The starting design was a nanobody that sat against a largely helical face of an SCP2 domain-containing protein from Thermocrinis.

Target sequence: MLKATSEDIKIELRALAHKLEEGHREKLTKISPPILVAIELPHSFEKVLFLVGEGKIKEVHQEDISDSKIYLGYREFKRLLEKPQRILQYIASGRVRIKGDLRRVLSSLEVLSE

Starting nanobody, numbered sequentially: QVQLVESGGGLVQAGDSLRLSCAASGRTISNAIMGWFRQALGKEREFVAVIDTSFGSTYYTDSVKGRFTISRDNAKNTVYLQMNSLKPEDTAVYYCARMESTENVKLDNAADYDYWGQGTQVTVSS

Modelled complex:
Amino acid sequence: MLKATSEDIKIELRALAHKLEEGHREKLTKISPPILVAIELPHSFEKVLFLVGEGKIKEVHQEDISDSKIYLGYREFKRLLEKPQRILQYIASGRVRIKGDLRRVLSSLEVLSE
Amino acid sequence: QVQLVESGGGLVQAGDSLRLSCAASGRTISNAIMGWFRQALGKEREFVAVIDTSFGSTYYTDSVKGRFTISRDNAKNTVYLQMNSLKPEDTAVYYCARMESTENVKLDNAADYDYWGQGTQVTVSS
Repeated sequence: MLKATSEDIKIELRALAHKLEEGHREKLTKISPPILVAIELPHSFEKVLFLVGEGKIKEVHQEDISDSKIYLGYREFKRLLEKPQRILQYIASGRVRIKGDLRRVLSSLEVLSE
Repeated sequence: QVQLVESGGGLVQAGDSLRLSCAASGRTISNAIMGWFRQALGKEREFVAVIDTSFGSTYYTDSVKGRFTISRDNAKNTVYLQMNSLKPEDTAVYYCARMESTENVKLDNAADYDYWGQGTQVTVSS
């Protein structure tokens, strides 16, 4: 059975980020200050980091760039794109971790789910 | 200042349904994390359900999942708990709560909720 490599997943995530940025540019201007989304790769200790807000979805390489952060695995990320309503379930179970202001993270996700 | 008032409790038989209401005043619930907790005699207060009133996302403790539904009506400034298929083990005082500070919080931890109602008693007889 072939499994997607870390590089394949990074390529997918960058493509998704670009597509979401183009499709949600106006909504992204409403997210200020930006939030950090840290996506943990399967079968690896690697993360891909995106700074989301102020009209952009920008790949970054440091976590300290925002006071409000969401950490989730690649699988949870994909499932939340499909069903964002699961967010509180995943937070409560520890599958999604929030550092900083939970209200700001949830508000940002609501904006992008419209 | 936020005030929360629960209502709808009572004495019912196993298998019955009840709907609890939590009327809020002083501040809108339209962008809030609102929860229900319960405390049985001689036990610690335990988490039941939580809703993000803006997004509508919900989460439930395992023992009530599929039987209880948390909901809100932002226009009436009210949160509800629909309790179906009630069991004697659901007997408790039910509390509505609001989270105000959301820095580094846990959704199912009572200590992270800032405003509480007085509670409403639910008693389920066998």

Its CDR2 loop covered the target's L88 and reached across to E110. CDR3 hydrogen-bonded along the target's G100 to R103, while CDR1 leaned on R103. The structures were computed, and so was every verdict on whether binding rose, fell or held; nothing was measured.

We begin with V50Y+I51F, at two CDR2 residues that only grazed target L88. Predicted affinity stood far below that of the starting design. No reliable pose emerged, perhaps because there was no room for two added aromatic rings.

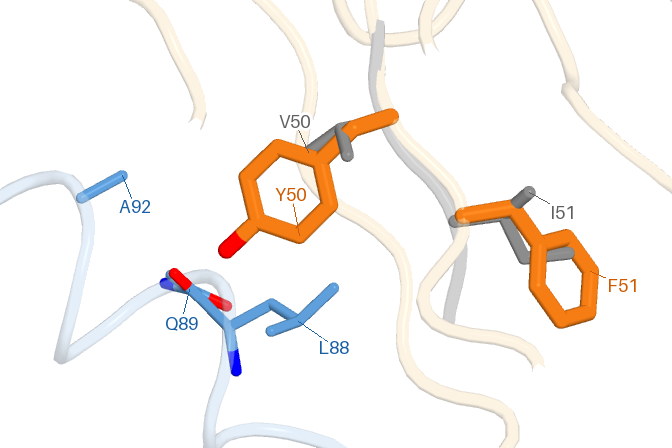
V50Y+I51F overlaid on the earlier pose near target L88, Q89 and A92, with old side chains gray, new ones orange and target residues blue. Each close-up shows one of several predicted models, with close polar atoms joined by dashes; only those that persist from model to model count as bonds in the text.

V50L+D52I changed the same valine and an aspartate that lay against target L88 and L106. Computed affinity worsened sharply. The pose was again uncertain, so we cannot see why added hydrophobic bulk failed beside those leucines.

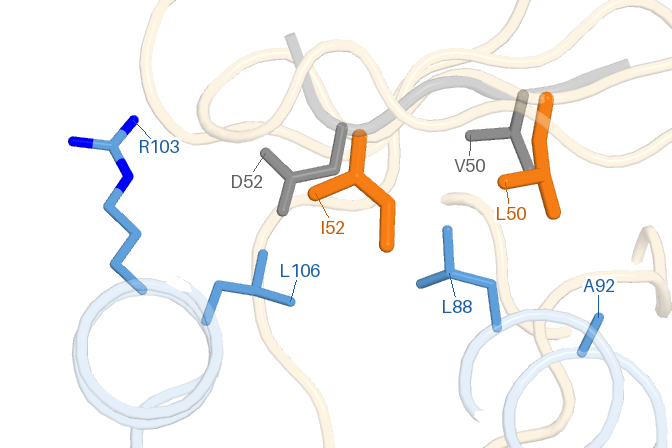
V50L+D52I with target L88, A92, R103 and L106.

F55L replaced a CDR2 ring that rested on target P84, I87, E110 and S113. Its predicted affinity exceeded that of the start. The leucine settled against target L109 and E110, suggesting that a smaller, flexible hydrophobe fitted this helix better. This became the best design so far.

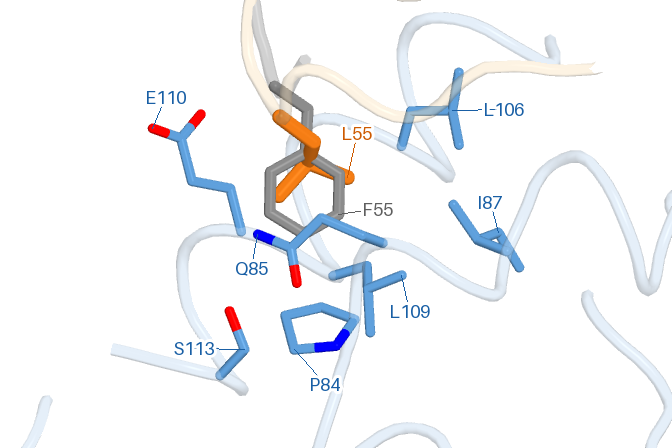
F55L among target P84, I87, L109, E110 and S113.

On that background, S57T altered a CDR2 serine hydrogen-bonded to the backbone of target Q85 and L88. The mutation seemed, by prediction, to hurt binding badly. Threonine added contact with target I87 but lost the hydrogen bonds. Its extra methyl probably kept the hydroxyl from reaching its partners.

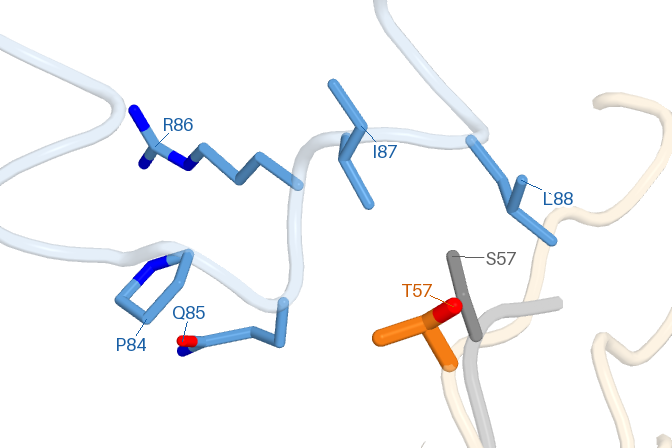
S57T beside target P84 through L88.

I33L+S57N changed that serine along with a CDR1 isoleucine lying on target L102 and L106. The variant was predicted to bind much worse. L33 kept both contacts, but N57, like threonine, made neither hydrogen bond, and binder residues 31, 52 and 55 lost contacts. The serine's loss was the likelier cause, though I33L may have contributed.

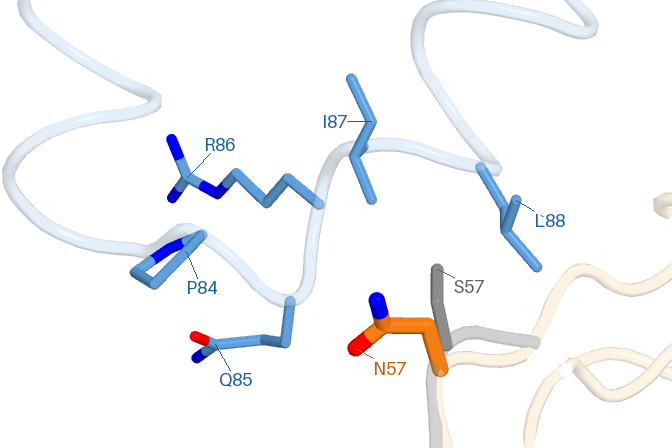
S57N beside target P84 through L88.

Y59Q+L107S replaced a CDR2 tyrosine covering target L88, Q89 and A92, and a CDR3 leucine touching target L88 and I91. Here, modelled binding got far worse. No dependable pose remained, plausibly because two smaller polar residues left a greasy patch uncovered.

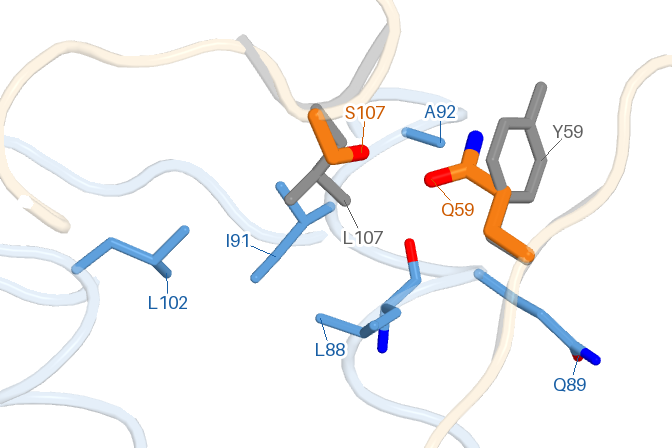
Y59Q+L107S overlaid on the earlier pose near target L88, Q89, I91 and A92.

L107A changed only that leucine, the binder's contact with target L88 and I91. Predicted affinity fell well short of the best design so far. Alanine merely brushed L88, which suggests that the position needed hydrophobic reach.

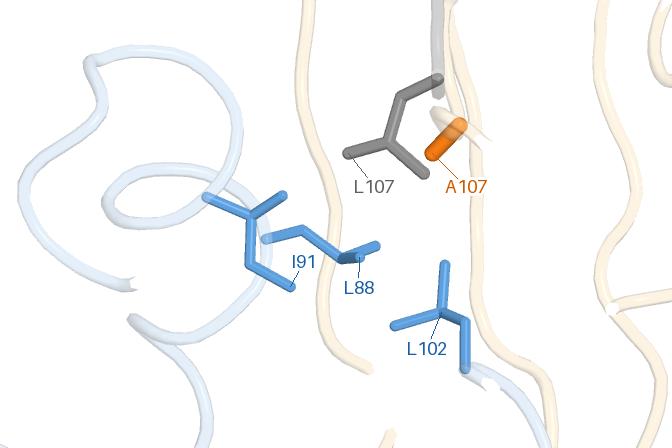
L107A with target L88, I91 and L102.

D52S+S54G altered two CDR2 residues that by now rested on target L106 and skimmed target E110, respectively. Computed affinity improved. S52 and binder V50 both met target L88, and binder R27 no longer sat near the like charge of target R103. Shedding a charge beside leucines, or freeing the turn with glycine, may have helped. The pair was carried forward.

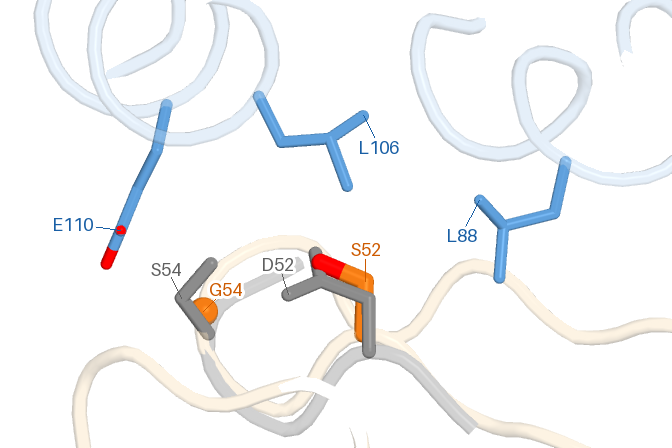
D52S+S54G with target L88, L106 and E110.

V50E+G54N replaced the valine now pressed against target L88 and the glycine near target E110. Expected affinity trailed the best design so far by a wide margin. The model found no convincing pose. Burying a carboxylate against leucine is costly and may explain this, although the asparagine was not tested alone.

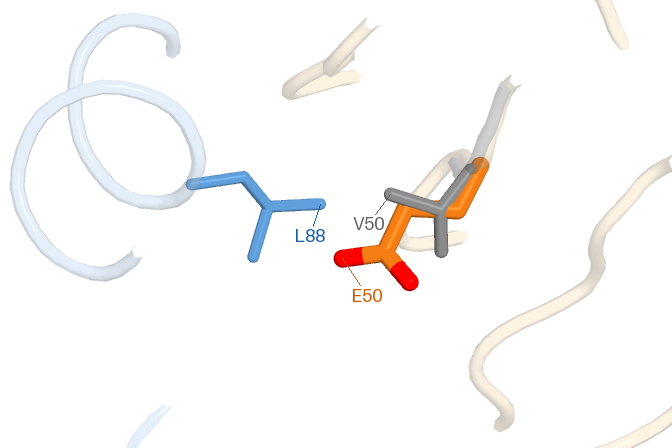
V50E overlaid on the earlier pose beside target L88.

N31S shortened a CDR1 residue that leaned on target R103. It seemed not to matter for predicted binding. Serine only skimmed target R103, S107 and E110, so the original contact was probably worth little. The design kept N31.

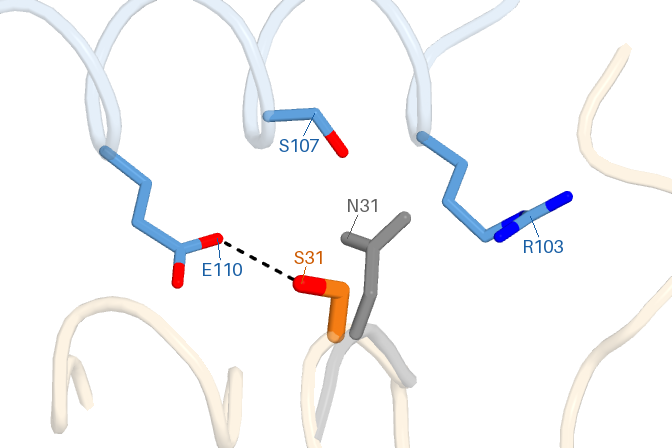
N31S near target R103, S107 and E110.

In CDR3, N104A+V105P replaced an asparagine hydrogen-bonded to the backbone of target G100 and a valine touching target L102. This variant was computed to bind worse. Proline kept the L102 contact, but alanine lost the G100 bonds, and binder E100 and T102 lost hydrogen bonds too. The loop's pairing with the target had apparently loosened.

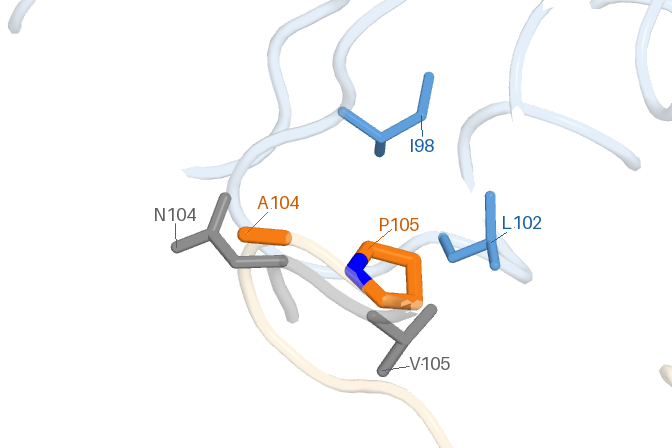
N104A+V105P near target I98 and L102, with the old binder overlaid on the new pose.

I51L+N104S changed the isoleucine at the fringe of target L88 and that same G100-bonded asparagine. Predicted binding weakened. L51 stayed peripheral, S104 held no lasting contact, and binder T102 lost hydrogen bonds. A new salt bridge from binder E100 to target R103 did not compensate. Again, asparagine seemed to steady the loop.

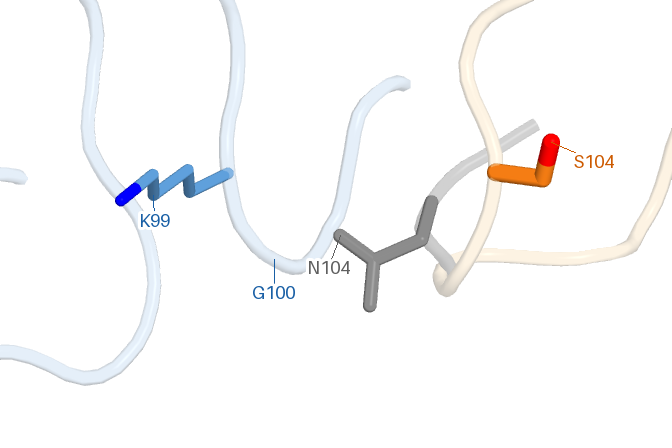
N104S near target K99 and G100.

L55V+N104H altered the asparagine together with the leucine, which by then lay on target L106, L109 and E110 and made a backbone hydrogen bond to Q85. Modelled affinity stood far below that of the best design so far. Two anchors may have been disturbed at once, but without a trustworthy pose their shares remained unknown.

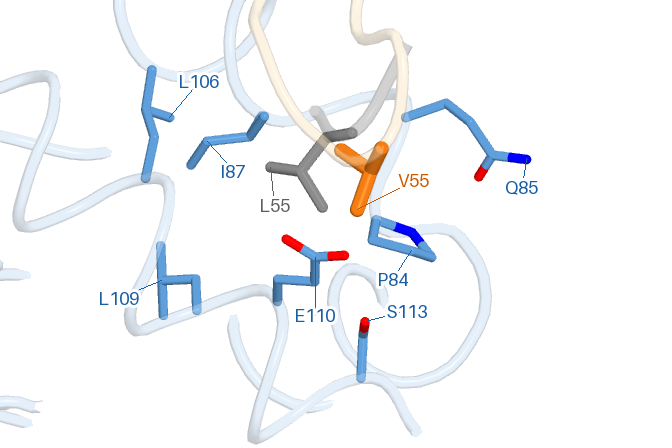
L55V among target Q85, L106, L109 and E110.

S101N+E103Y changed a CDR3 serine with no persistent contact and a glutamate that touched target G100, near the equally negative D101. Computed affinity rose. N101 stayed clear of the target, Y103 lay against G100 and D101, and binder M99 gained a backbone hydrogen bond to target R103. Trading repulsion for aromatic packing is a plausible reason, though neither mutation was isolated. Both joined the best design so far.

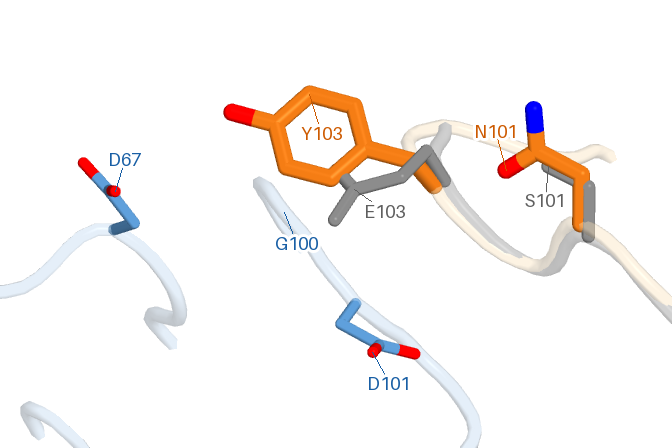
S101N+E103Y with target D67, G100 and D101.

G54R+T102N replaced the glycine near target E110 and a CDR3 threonine hydrogen-bonded to target D101 and the backbone of L102 and R103. Predicted affinity trailed that of the best design so far. R54 formed a salt bridge with E110, but N102 kept only the backbone hydrogen bond to L102, and binder I33, L55 and M99 lost contacts. Those losses apparently outweighed the new charge pair.

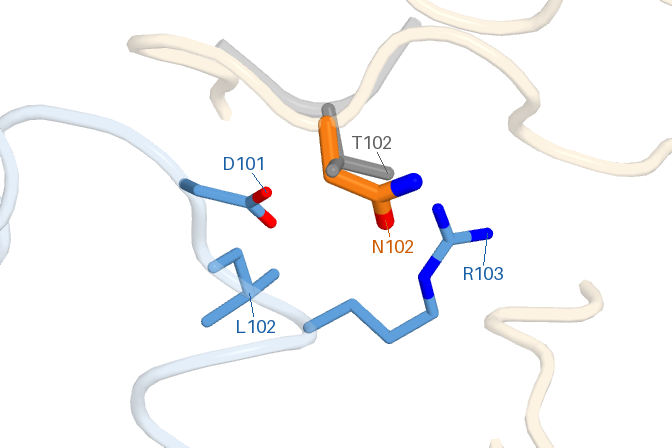
T102N with target D101, L102 and R103.

V50P+S57R changed the valine, again only grazing target L88, and the serine bonded to the backbone of target Q85 and L88. The pair seemed, in the prediction, to hurt binding severely. Arginine spread from target P84 to L88 without those hydrogen bonds, and binder I33 and L55 left target L106. As before, a larger residue at 57 probably spoiled the fit, though proline may also have distorted its strand.

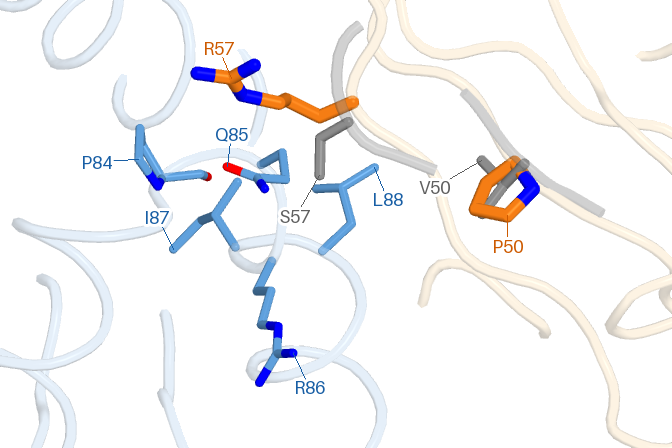
V50P+S57R beside target P84 through L88.

N31P+G54H replaced the asparagine on target R103 and the glycine skimming target E110. The variant was predicted to bind worse. H54 rested on E110, while P31 nearly lost R103. As with arginine at 54, binder L55 left target L109 and binder M99 lost its hydrogen bond, hinting that bulk in this turn shifted the binder. The proline could share the blame.

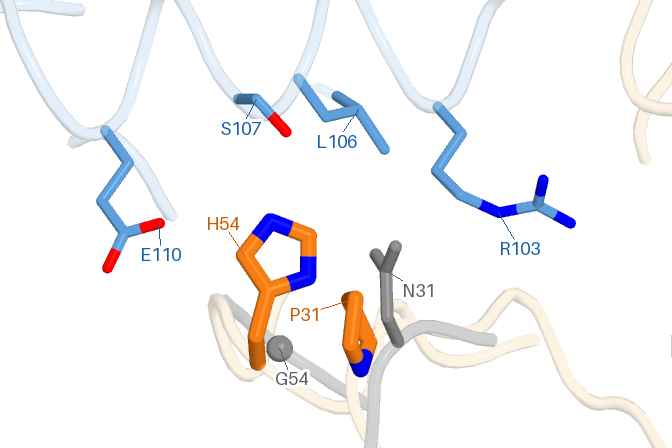
N31P+G54H with target R103, L106, S107 and E110.

The best design overall therefore carried D52S+S54G+F55L+S101N+E103Y. It was predicted to bind far better than the start, with a confidently modelled interface.

Final nanobody: QVQLVESGGGLVQAGDSLRLSCAASGRTISNAIMGWFRQALGKEREFVAVISTGLGSTYYTDSVKGRFTISRDNAKNTVYLQMNSLKPEDTAVYYCARMENTYNVKLDNAADYDYWGQGTQVTVSS

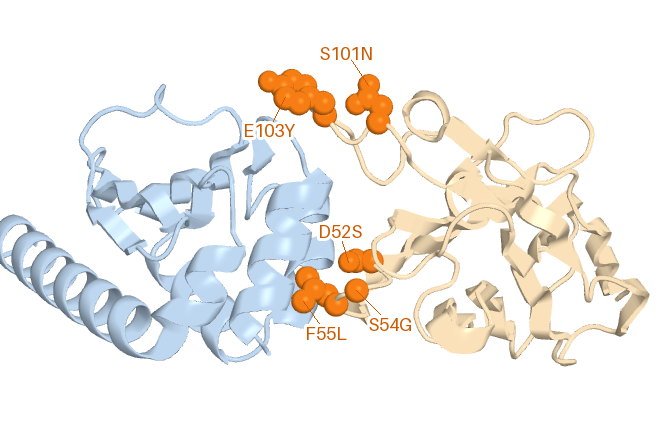
The final complex, with the target pale blue, the binder pale orange and side chains that differ from the start as orange spheres.

So what did this target want? The predictions favored hydrophobic cover on its helices: binder L107 on target L88 and I91, and leucine over phenylalanine at binder 55, against target L106, L109 and E110. Binder Y59 and I33 extended that cover, though neither was tested alone. They also favored precise polar partners for the target's backbone: a small serine at binder 57 for Q85 and L88, and binder T102 and N104 along the stretch from G100 to R103.

On evidence from paired mutations, the predictions preferred small, uncharged residues at binder 52 and 54, and tyrosine over an acid at binder 103, beside target D101. Binder 31 tolerated serine. They argued against enlarging binder 57 or shrinking 107, and every variant that replaced binder V50 or N104 fared worse. A new salt bridge or broader contact did not pay when backbone hydrogen bonds were lost with it.